An aspartate, lying on a helix just beyond a pair of lysines, marks the site this antibody Fv faces on the Veg protein of Bacillota. All structures and outcomes here are predictions from modeled complexes, not measurements.

Target: MLEKNNLAKIRKNVEDCVGKKVILKANKGRKKTTIREGILEEAYPSLFVVRISNQFDSVRRVSYTYSDILTETVEVTICDDQERQTKIS

Starting design: VH: QITLKESGPTLVKPTQTLTLTCTFSGFSPGTIVYRDSWIRQPPGKALEWLASISPTGHIRNNPSLKSRLTVTKDTSKNQVVLTMTNMDPVDTATYYCARELILTALVSFLAIWGQGTLVTVSS VL: DIQMTQSPSSLSTSVGDRVTITCRASQDISNELAWYQQKPGKAPKLLIYAASTLQSGVASRFSGSGSGTDFTFTISSLQPEDVATYFCQQEFLFPYTFGQGTKLEIK

The predicted pose of the binder on its target:
Amino acid sequence: MLEKNNLAKIRKNVEDCVGKKVILKANKGRKKTTIREGILEEAYPSLFVVRISNQFDSVRRVSYTYSDILTETVEVTICDDQERQTKIS
Amino acid sequence: QITLKESGPTLVKPTQTLTLTCTFSGFSPGTIVYRDSWIRQPPGKALEWLASISPTGHIRNNPSLKSRLTVTKDTSKNQVVLTMTNMDPVDTATYYCARELILTALVSFLAIWGQGTLVTVSS
Amino acid sequence: DIQMTQSPSSLSTSVGDRVTITCRASQDISNELAWYQQKPGKAPKLLIYAASTLQSGVASRFSGSGSGTDFTFTISSLQPEDVATYFCQQEFLFPYTFGQGTKLEIK
């Protein structure tokens, strides 16, 4: 019940970041950390999608659930055009 | 410190369109995650949330106002504009803009309010 | 829409008294509730968010508690400057909705 209500809060706050540049730090345990840069492209009811471009103009989309933010499986940092950053996770 | 100030007409006639501007001044360098809201309060009555807009332009409107509302943002002027069509005497209220800070995905609140502007709708 | 119901609608009490105001939500809103103070002719001032977290710069005599549907706002020892109307607001779902307010006066 409380976890479900927390997911609704996370969703609405993530929705208001759609279109922003983000830095994603995915924690896979045991010192396995991946860092990705992308654009928060869309927020769906149960997940959000980040569009990632690599240095070779390849584009891929990754998704995370709002539970991934709640459990700190992914850390999300929002960036603006002036390179300011705010970690929201 | 950031401050918000509402501006626009204080008297409109029924059926006219109201345009209010919220001007943001001052500086809040660490907070880039927020949403801005328009909220009104009829004299002696409860506050009513009207609409919100995010920094990237994502908009939410109160469905009870049946698309009478338009909210736009001009980041170059640090302004958010509310347009409300077909004004009626029941729309007489003090209109506030407010900034909701989003500190984390779990923590947000309407932290900063403008002083408000009374708009009277009368013949 | 989530309806917010406050009780009492008005309250008259003495300086130094403990004040309790309640707010009930029409559905489970977790801890997504804020409390505001509003003096005549002024904008609301946020006192408490997330049901129990005191906003920066707000006096420690103010407190909040509750979760789910039932929430309580308390002033531990009423001061003369606390004369105002107090509102709850759910911050769970849009549209955000507010309680009708409790007018607090000193005898």
């Amino acid at each position: 019940m409380l976890e479900k209500n927390n997911l609704a809060k996370i969703r609405k706050n993530v929705e208001d970041c759609v279109g922003k540049k983000v830095i994603l730090k995915a924690n896979k345990g045991r010192k396995k950390t991946t860092i990705r840069e992308g654009i928060l492209e869309e927020a769906y009811p149960s997940l959000f999608v980040v569009r990632i471009s690599n240095q070779f103009d390849s584009v891929r989309r990754v998704s995370y659930t709002y539970s991934d933010i709640l459990t700190e499986t992914v850390e999300v940092t929002i960036c603006d055009d002036q390179e300011r950053q705010t970690k929201i996770s | 410190q950031i401050t918000l100030k509402e501006s626009g007409p204080t008297l409109v006639k029924p059926t006219q369109t109201l345009t209010l501007t919220c001007t943001f001044s001052g500086f809040s360098p660490g907070t880039i995650v927020y949403r801005d809201s328009w909220i009104r309060q009829p004299p002696g009555k409860a506050l009513e949330w009207l609409a919100s807009i995010s920094p990237t332009g994502h908009i939410r409107n109160n469905p009870s106002l049946k698309s009478r509302l338009t909210v736009t943002k001009d980041t170059s002027k640090n302004q958010v504009v509310l347009t409300m069509t077909n004004m009626d005497p029941v729309d007489t209220a003090t209109y506030y803009c407010a900034r909701e800070l989003i500190l984390t995905a779990l923590v947000s609140f309407l932290a900063i309010w403008g002083q408000g502007t009374l708009v009277t709708v009368s013949s | 829409d989530i309806q917010m119901t406050q009780s009492p609608s008005s309250l008259s009490t003495s300086v130094g008294d403990r004040v309790t105001i309640t707010c009930r939500a029409s559905q489970d809103i977790s801890n997504e509730l804020a409390w505001y103070q509003q003096k005549p002719g002024k904008a609301p001032k946020l006192l408490i968010y997330a049901a129990s977290t005191l906003q920066s710069g707000v006096a420690s005599r103010f407190s909040g508690s509750g979760s789910g549907t039932d929430f309580t706002f308390t002033i531990s020892s009423l001061q003369p400057e606390d004369v105002a109307t107090y509102f709850c607001q759910q911050e769970f779902l849009f549209p955000y909705t507010f309680g009708q307010g409790t007018k607090l006066e000193i005898k």

Numbering is sequential along each chain. H: and L: mark the antibody's heavy and light chains; unprefixed residues belong to the target. Each design is made from, and compared with, the running best, initially the starting design.

Q: What comes of H:arginine 35 to histidine with H:alanine 105 to leucine?

A: The design ranks far worse. Originally, H:Arg35 in CDR-H1 forms a salt bridge with Asp16, while H:Ala105 in CDR-H3 nestles against Ile10 and bonds through its backbone to Asn13 and Ile88. The variant has no reliable pose, so lost charge and crowding are only possible causes.

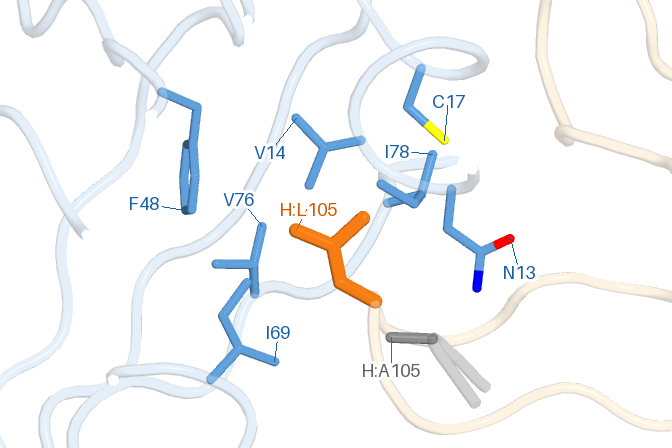
H:Alanine 105 to leucine near Asn13, Val14 and Cys17, with the old side chain gray, the new one orange and target residues blue. Only one of the repeated predictions is pictured each time, with dashes for its possible hydrogen bonds; only those that persist from model to model count as bonds in the text.

Q: How about H:isoleucine 32 to alanine with H:alanine 105 to serine?

A: This is computed to be highly unfavorable, and its placement is uncertain. H:Ile32 in CDR-H1 covers the strands around Ile78 and Gln85. Alanine probably covers less, while serine brings a hydroxyl toward nonpolar Ile10; either could be responsible.

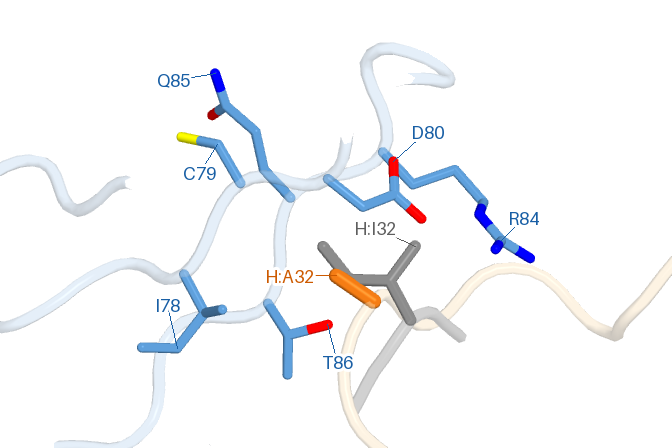
H:Isoleucine 32 to alanine beside Ile78, Cys79 and Gln85.

Q: And H:arginine 35 to lysine with H:isoleucine 102 to leucine?

A: The pair is predicted to destabilize the complex greatly, leaving no dependable model. H:Arg35 hydrogen-bonds to Asn13, and H:Ile102 in CDR-H3 rests against it. Charge and hydrophobicity are preserved, suggesting that precise shape matters here.

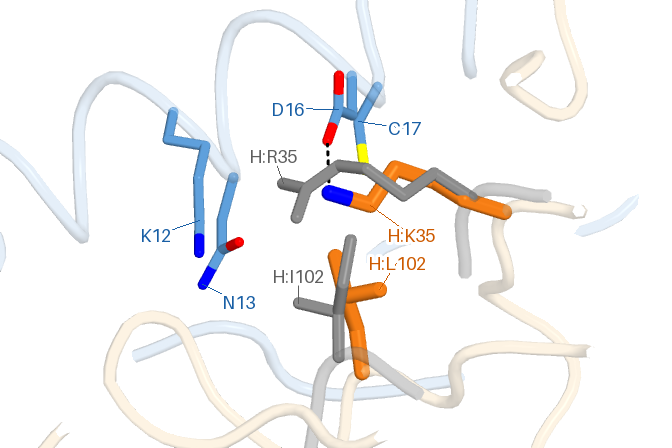
H:Arginine 35 to lysine and H:isoleucine 102 to leucine near Asn13 and Asp16.

Q: What follows from H:histidine 58 to arginine with L:glutamate 91 to aspartate?

A: It ranks better and becomes the running best. In CDR-H2, H:Arg58 trades histidine's hydrogen bond to Asp16 for contact with Glu15 and a salt bridge to Glu42. In CDR-L3, L:Asp91 adds a salt bridge to Lys9. Both plausibly help by complementing local charge.

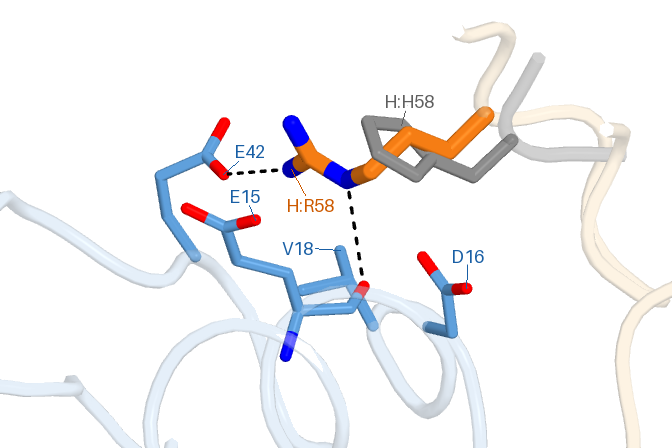
H:Histidine 58 to arginine among Glu15, Asp16 and Glu42.

Q: How does L:glutamate 32 to isoleucine fare with L:aspartate 91 to glutamine?

A: It ranks far worse. L:Glu32 in CDR-L1 and L:Asp91 each pair with Lys9, and their replacements are uncharged. Leaving that lysine without these partners is a likely cause, though the new contacts are unknown.

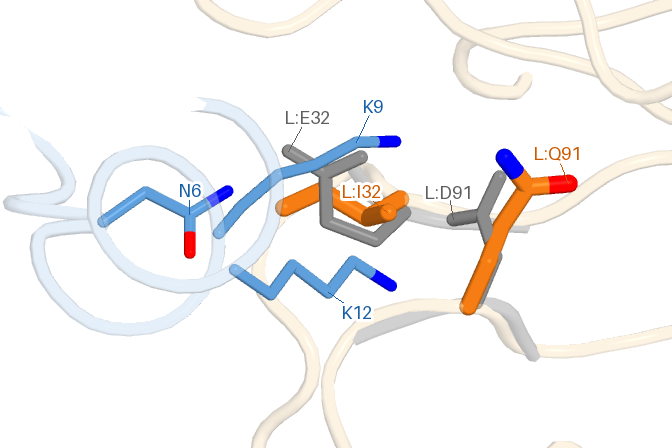
L:Glutamate 32 to isoleucine and L:aspartate 91 to glutamine near Lys9, overlaid on the earlier pose.

Q: What about H:arginine 35 to glutamate alone?

A: The mutation is computed to be strongly unfavorable. Arginine engages Asn13 and Asp16 despite lying near positive Lys12. Glutamate yields no trustworthy pose, presumably because it replaces attraction to Asp16 with repulsion.

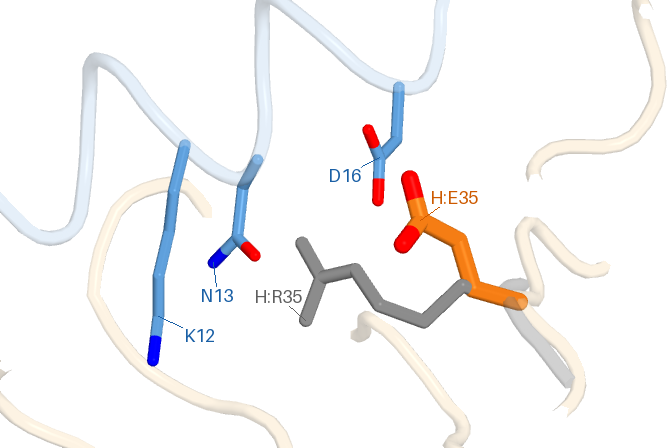
H:Arginine 35 to glutamate near Lys12, Asn13 and Asp16, overlaid on the earlier pose.

Q: And H:isoleucine 32 to valine with H:threonine 104 to alanine?

A: This design ranks worse. Of isoleucine's broad strand contact, valine keeps only Ile78. In CDR-H3, alanine gives up threonine's packing against Ile88. The smaller side chains seem to leave the interface underfilled.

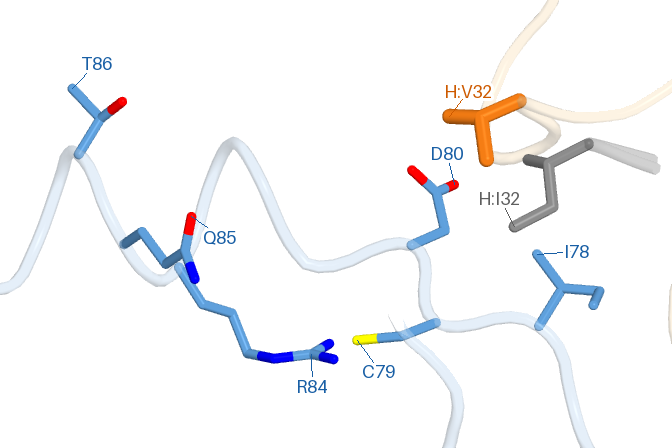
H:Isoleucine 32 to valine beside Ile78, Asp80 and Arg84.

Q: What do H:arginine 35 to threonine and H:leucine 106 to methionine do?

A: They are predicted to destabilize the complex. Threonine touches Asp16 without a salt bridge, and methionine in CDR-H3 keeps Ile10 while exchanging Asn6 for Leu70. A new salt bridge from H:Glu100 to Lys12 may cushion the loss.

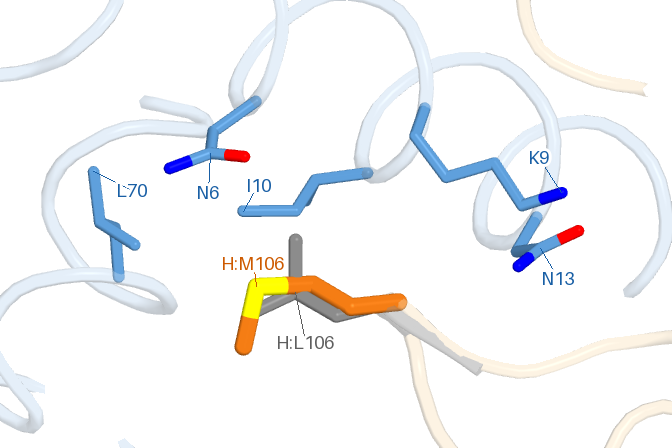
H:Leucine 106 to methionine among Asn6, Ile10 and Leu70.

Q: How about H:arginine 58 to isoleucine, H:serine 108 to isoleucine and L:phenylalanine 92 to serine?

A: Together they rank far worse, with no credible pose. Isoleucine can reproduce neither the salt bridge from H:Arg58 to Glu42 nor the hydrogen bond from CDR-H3's H:Ser108 to Lys9. L:Phe92 only grazes Lys12 beforehand, but the effects cannot be separated.

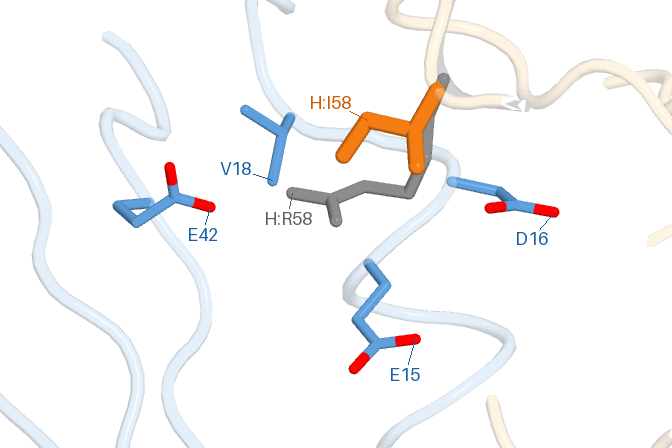
H:Arginine 58 to isoleucine near Glu15 and Glu42, overlaid on the earlier pose.

Q: What comes of L:glutamate 32 to serine with L:phenylalanine 92 to isoleucine?

A: The pair is predicted to stabilize the complex and is carried forward. Serine replaces the salt bridge to Lys9 with a hydrogen bond, while isoleucine in CDR-L3 settles against Asn5 and Lys9. With L:Asp91 still present, a neutral polar partner apparently suffices.

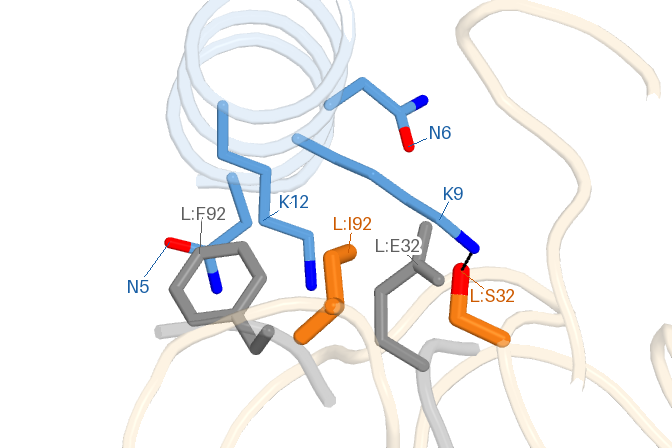
L:Glutamate 32 to serine and L:phenylalanine 92 to isoleucine beside Asn5 and Lys9.

Q: And H:serine 54 to alanine, H:proline 55 to aspartate and L:isoleucine 92 to leucine?

A: These are computed to be favorable, and all join the running best. In CDR-H2, alanine stays against Asp16, and aspartate pairs with Lys20 where proline merely brushes Asp16. Leucine keeps isoleucine's packing and adds a backbone hydrogen bond to Lys12. Any of them may contribute.

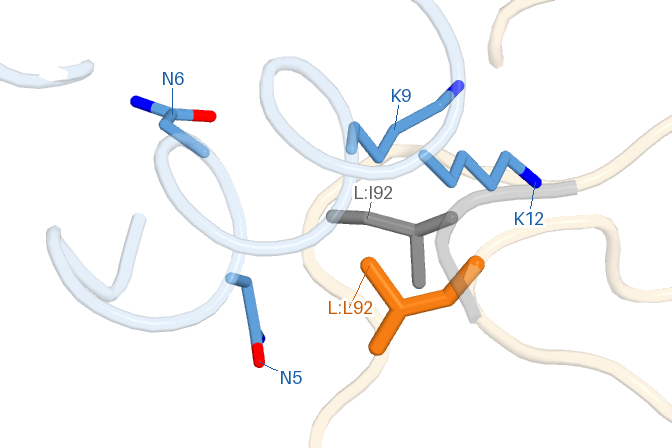
L:Isoleucine 92 to leucine among Asn5, Lys9 and Lys12.

Q: What about L:serine 30 to glycine with L:serine 32 to aspartate?

A: The design ranks about the same, so the running best stands. Within CDR-L1, aspartate restores a salt bridge to Lys9, while glycine loses packing against Met1 and a hydrogen bond to Asn5. Gain and loss may cancel.

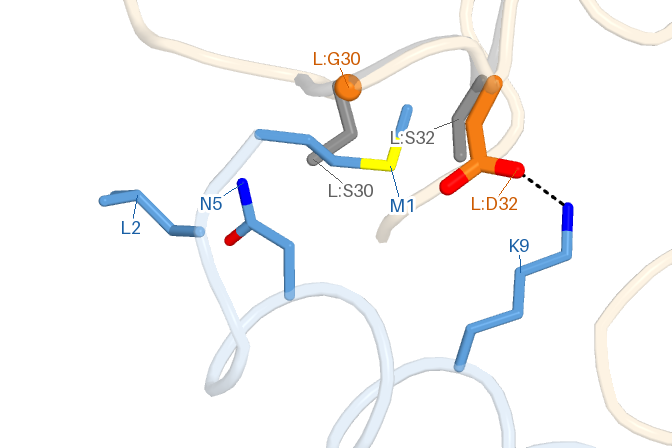
L:Serine 30 to glycine and L:serine 32 to aspartate near Met1, Asn5 and Lys9.

Q: How does H:leucine 103 to methionine fare with L:asparagine 31 to methionine?

A: It is computed to be roughly neutral and is not kept. In CDR-H3, leucine and methionine alike only skim Thr86 through Ile88. The CDR-L1 mutation loses contact with Met1, seemingly at little cost.

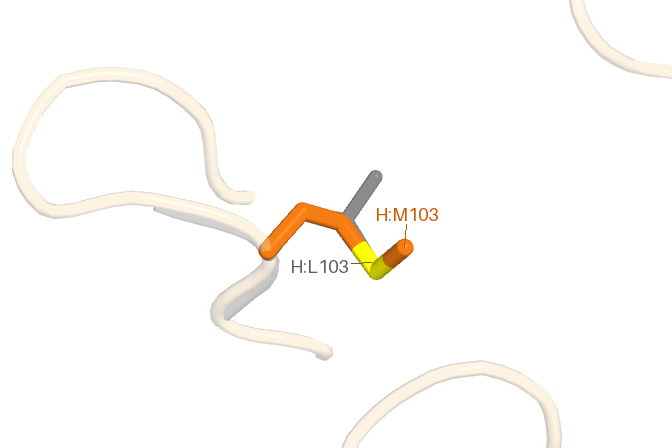
H:Leucine 103 to methionine, with no target residue near enough to draw.

Q: What does H:aspartate 55 to histidine do alone?

A: It is predicted to stabilize the complex and enters the running best. The salt bridge to Lys20 gives way to packing against Cys17 and Lys20 and a hydrogen bond to the Asp16 backbone. A snug polar ring may be worth more than a charge pair competing with water.

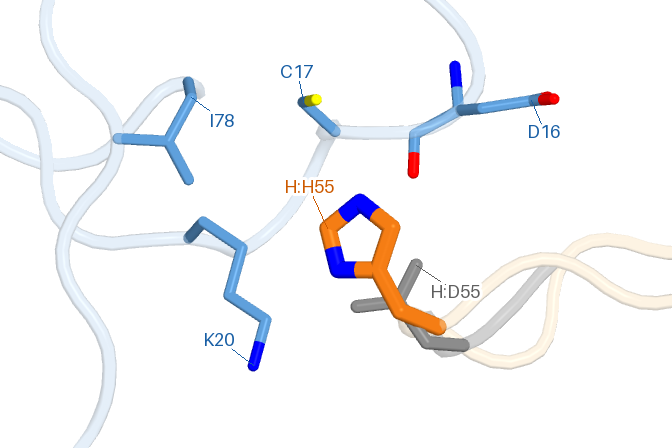
H:Aspartate 55 to histidine beside Asp16, Cys17 and Lys20.

Q: And H:histidine 55 to aspartate, H:arginine 60 to tyrosine and H:leucine 103 to lysine?

A: This combination ranks worse. Aspartate returns to Lys20, undoing the preceding gain. In CDR-H2, tyrosine hydrogen-bonds to Asp16 but forfeits arginine's salt bridges to Glu15 and Asp16, possibly a further cost. H:Lys103 hardly reaches the target.

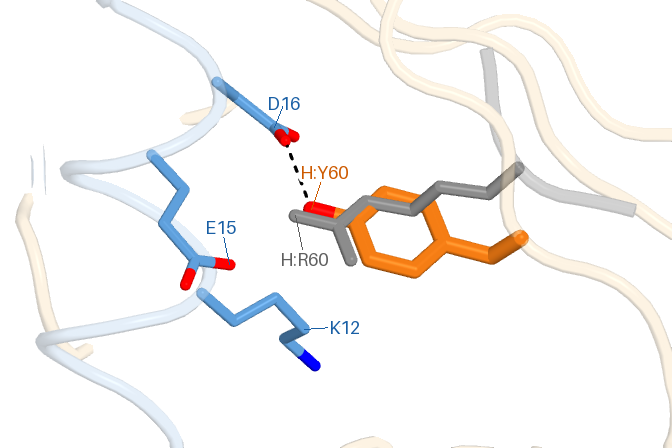
H:Arginine 60 to tyrosine among Lys12, Glu15 and Asp16.

Q: What follows from H:arginine 60 to aspartate with L:tyrosine 96 to glutamate?

A: They are predicted to destabilize the complex severely. H:Asp60 pairs with Lys12 instead of Glu15 and Asp16. In CDR-L3, L:Glu96 pairs with Lys9 but loses tyrosine's hydrogen bond to Lys12. The new salt bridges apparently cannot repay these losses, perhaps because acidic groups now crowd together.

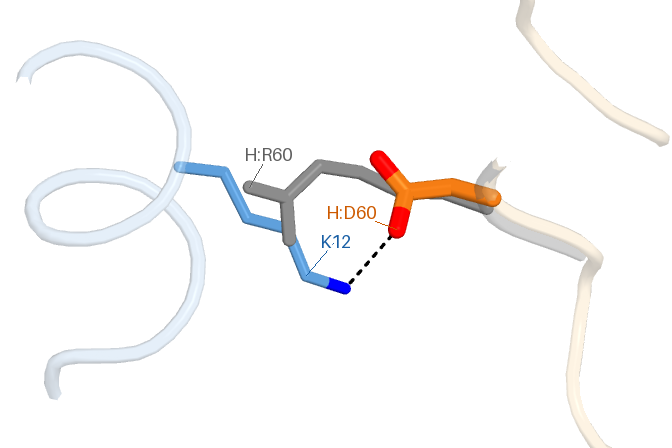
H:Arginine 60 to aspartate beside Lys12, with the old binder overlaid on the new pose.

Q: Which design is best overall?

A: The one carrying H:Ala54, H:His55, H:Arg58, L:Ser32, L:Asp91 and L:Leu92. It ranks far better than the start, and its interface is predicted with confidence.

Its sequence: VH: QITLKESGPTLVKPTQTLTLTCTFSGFSPGTIVYRDSWIRQPPGKALEWLASIAHTGRIRNNPSLKSRLTVTKDTSKNQVVLTMTNMDPVDTATYYCARELILTALVSFLAIWGQGTLVTVSS VL: DIQMTQSPSSLSTSVGDRVTITCRASQDISNSLAWYQQKPGKAPKLLIYAASTLQSGVASRFSGSGSGTDFTFTISSLQPEDVATYFCQQDLLFPYTFGQGTKLEIK

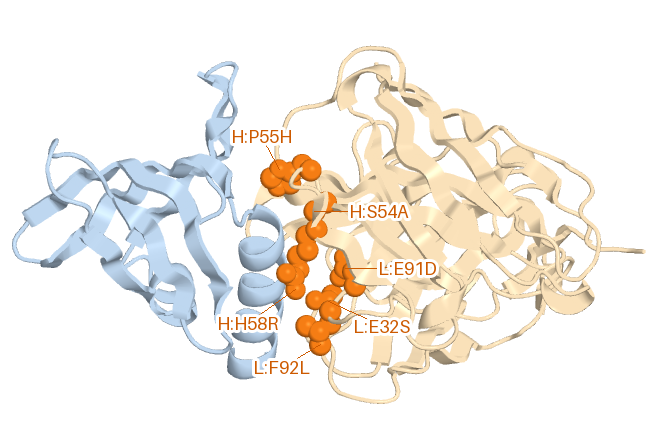
The whole final complex, with the target pale blue, the binder pale orange and side chains that differ from the start as orange spheres.

Q: What does this target want from a binder?

A: The predictions favor charges matched to each part of the helical surface. Glu15 and Asp16 are met by H:Arg35, H:Arg58 and H:Arg60, with the polar ring of H:His55 alongside. Lys9 and Lys12 suit acidic L:Asp91, hydrogen-bonding L:Ser32 and L:Tyr96, and aliphatic L:Leu92. Hydrophobic H:Ile32 covers the strands, while small H:Ala105 and nonpolar H:Leu106 lie against Ile10.

The clearest thing to avoid is an acid in place of H:Arg35. Combined mutations also argue against otherwise replacing those arginines, shrinking H:Ile32, enlarging H:Ala105 or stripping Lys9 of all its acidic partners.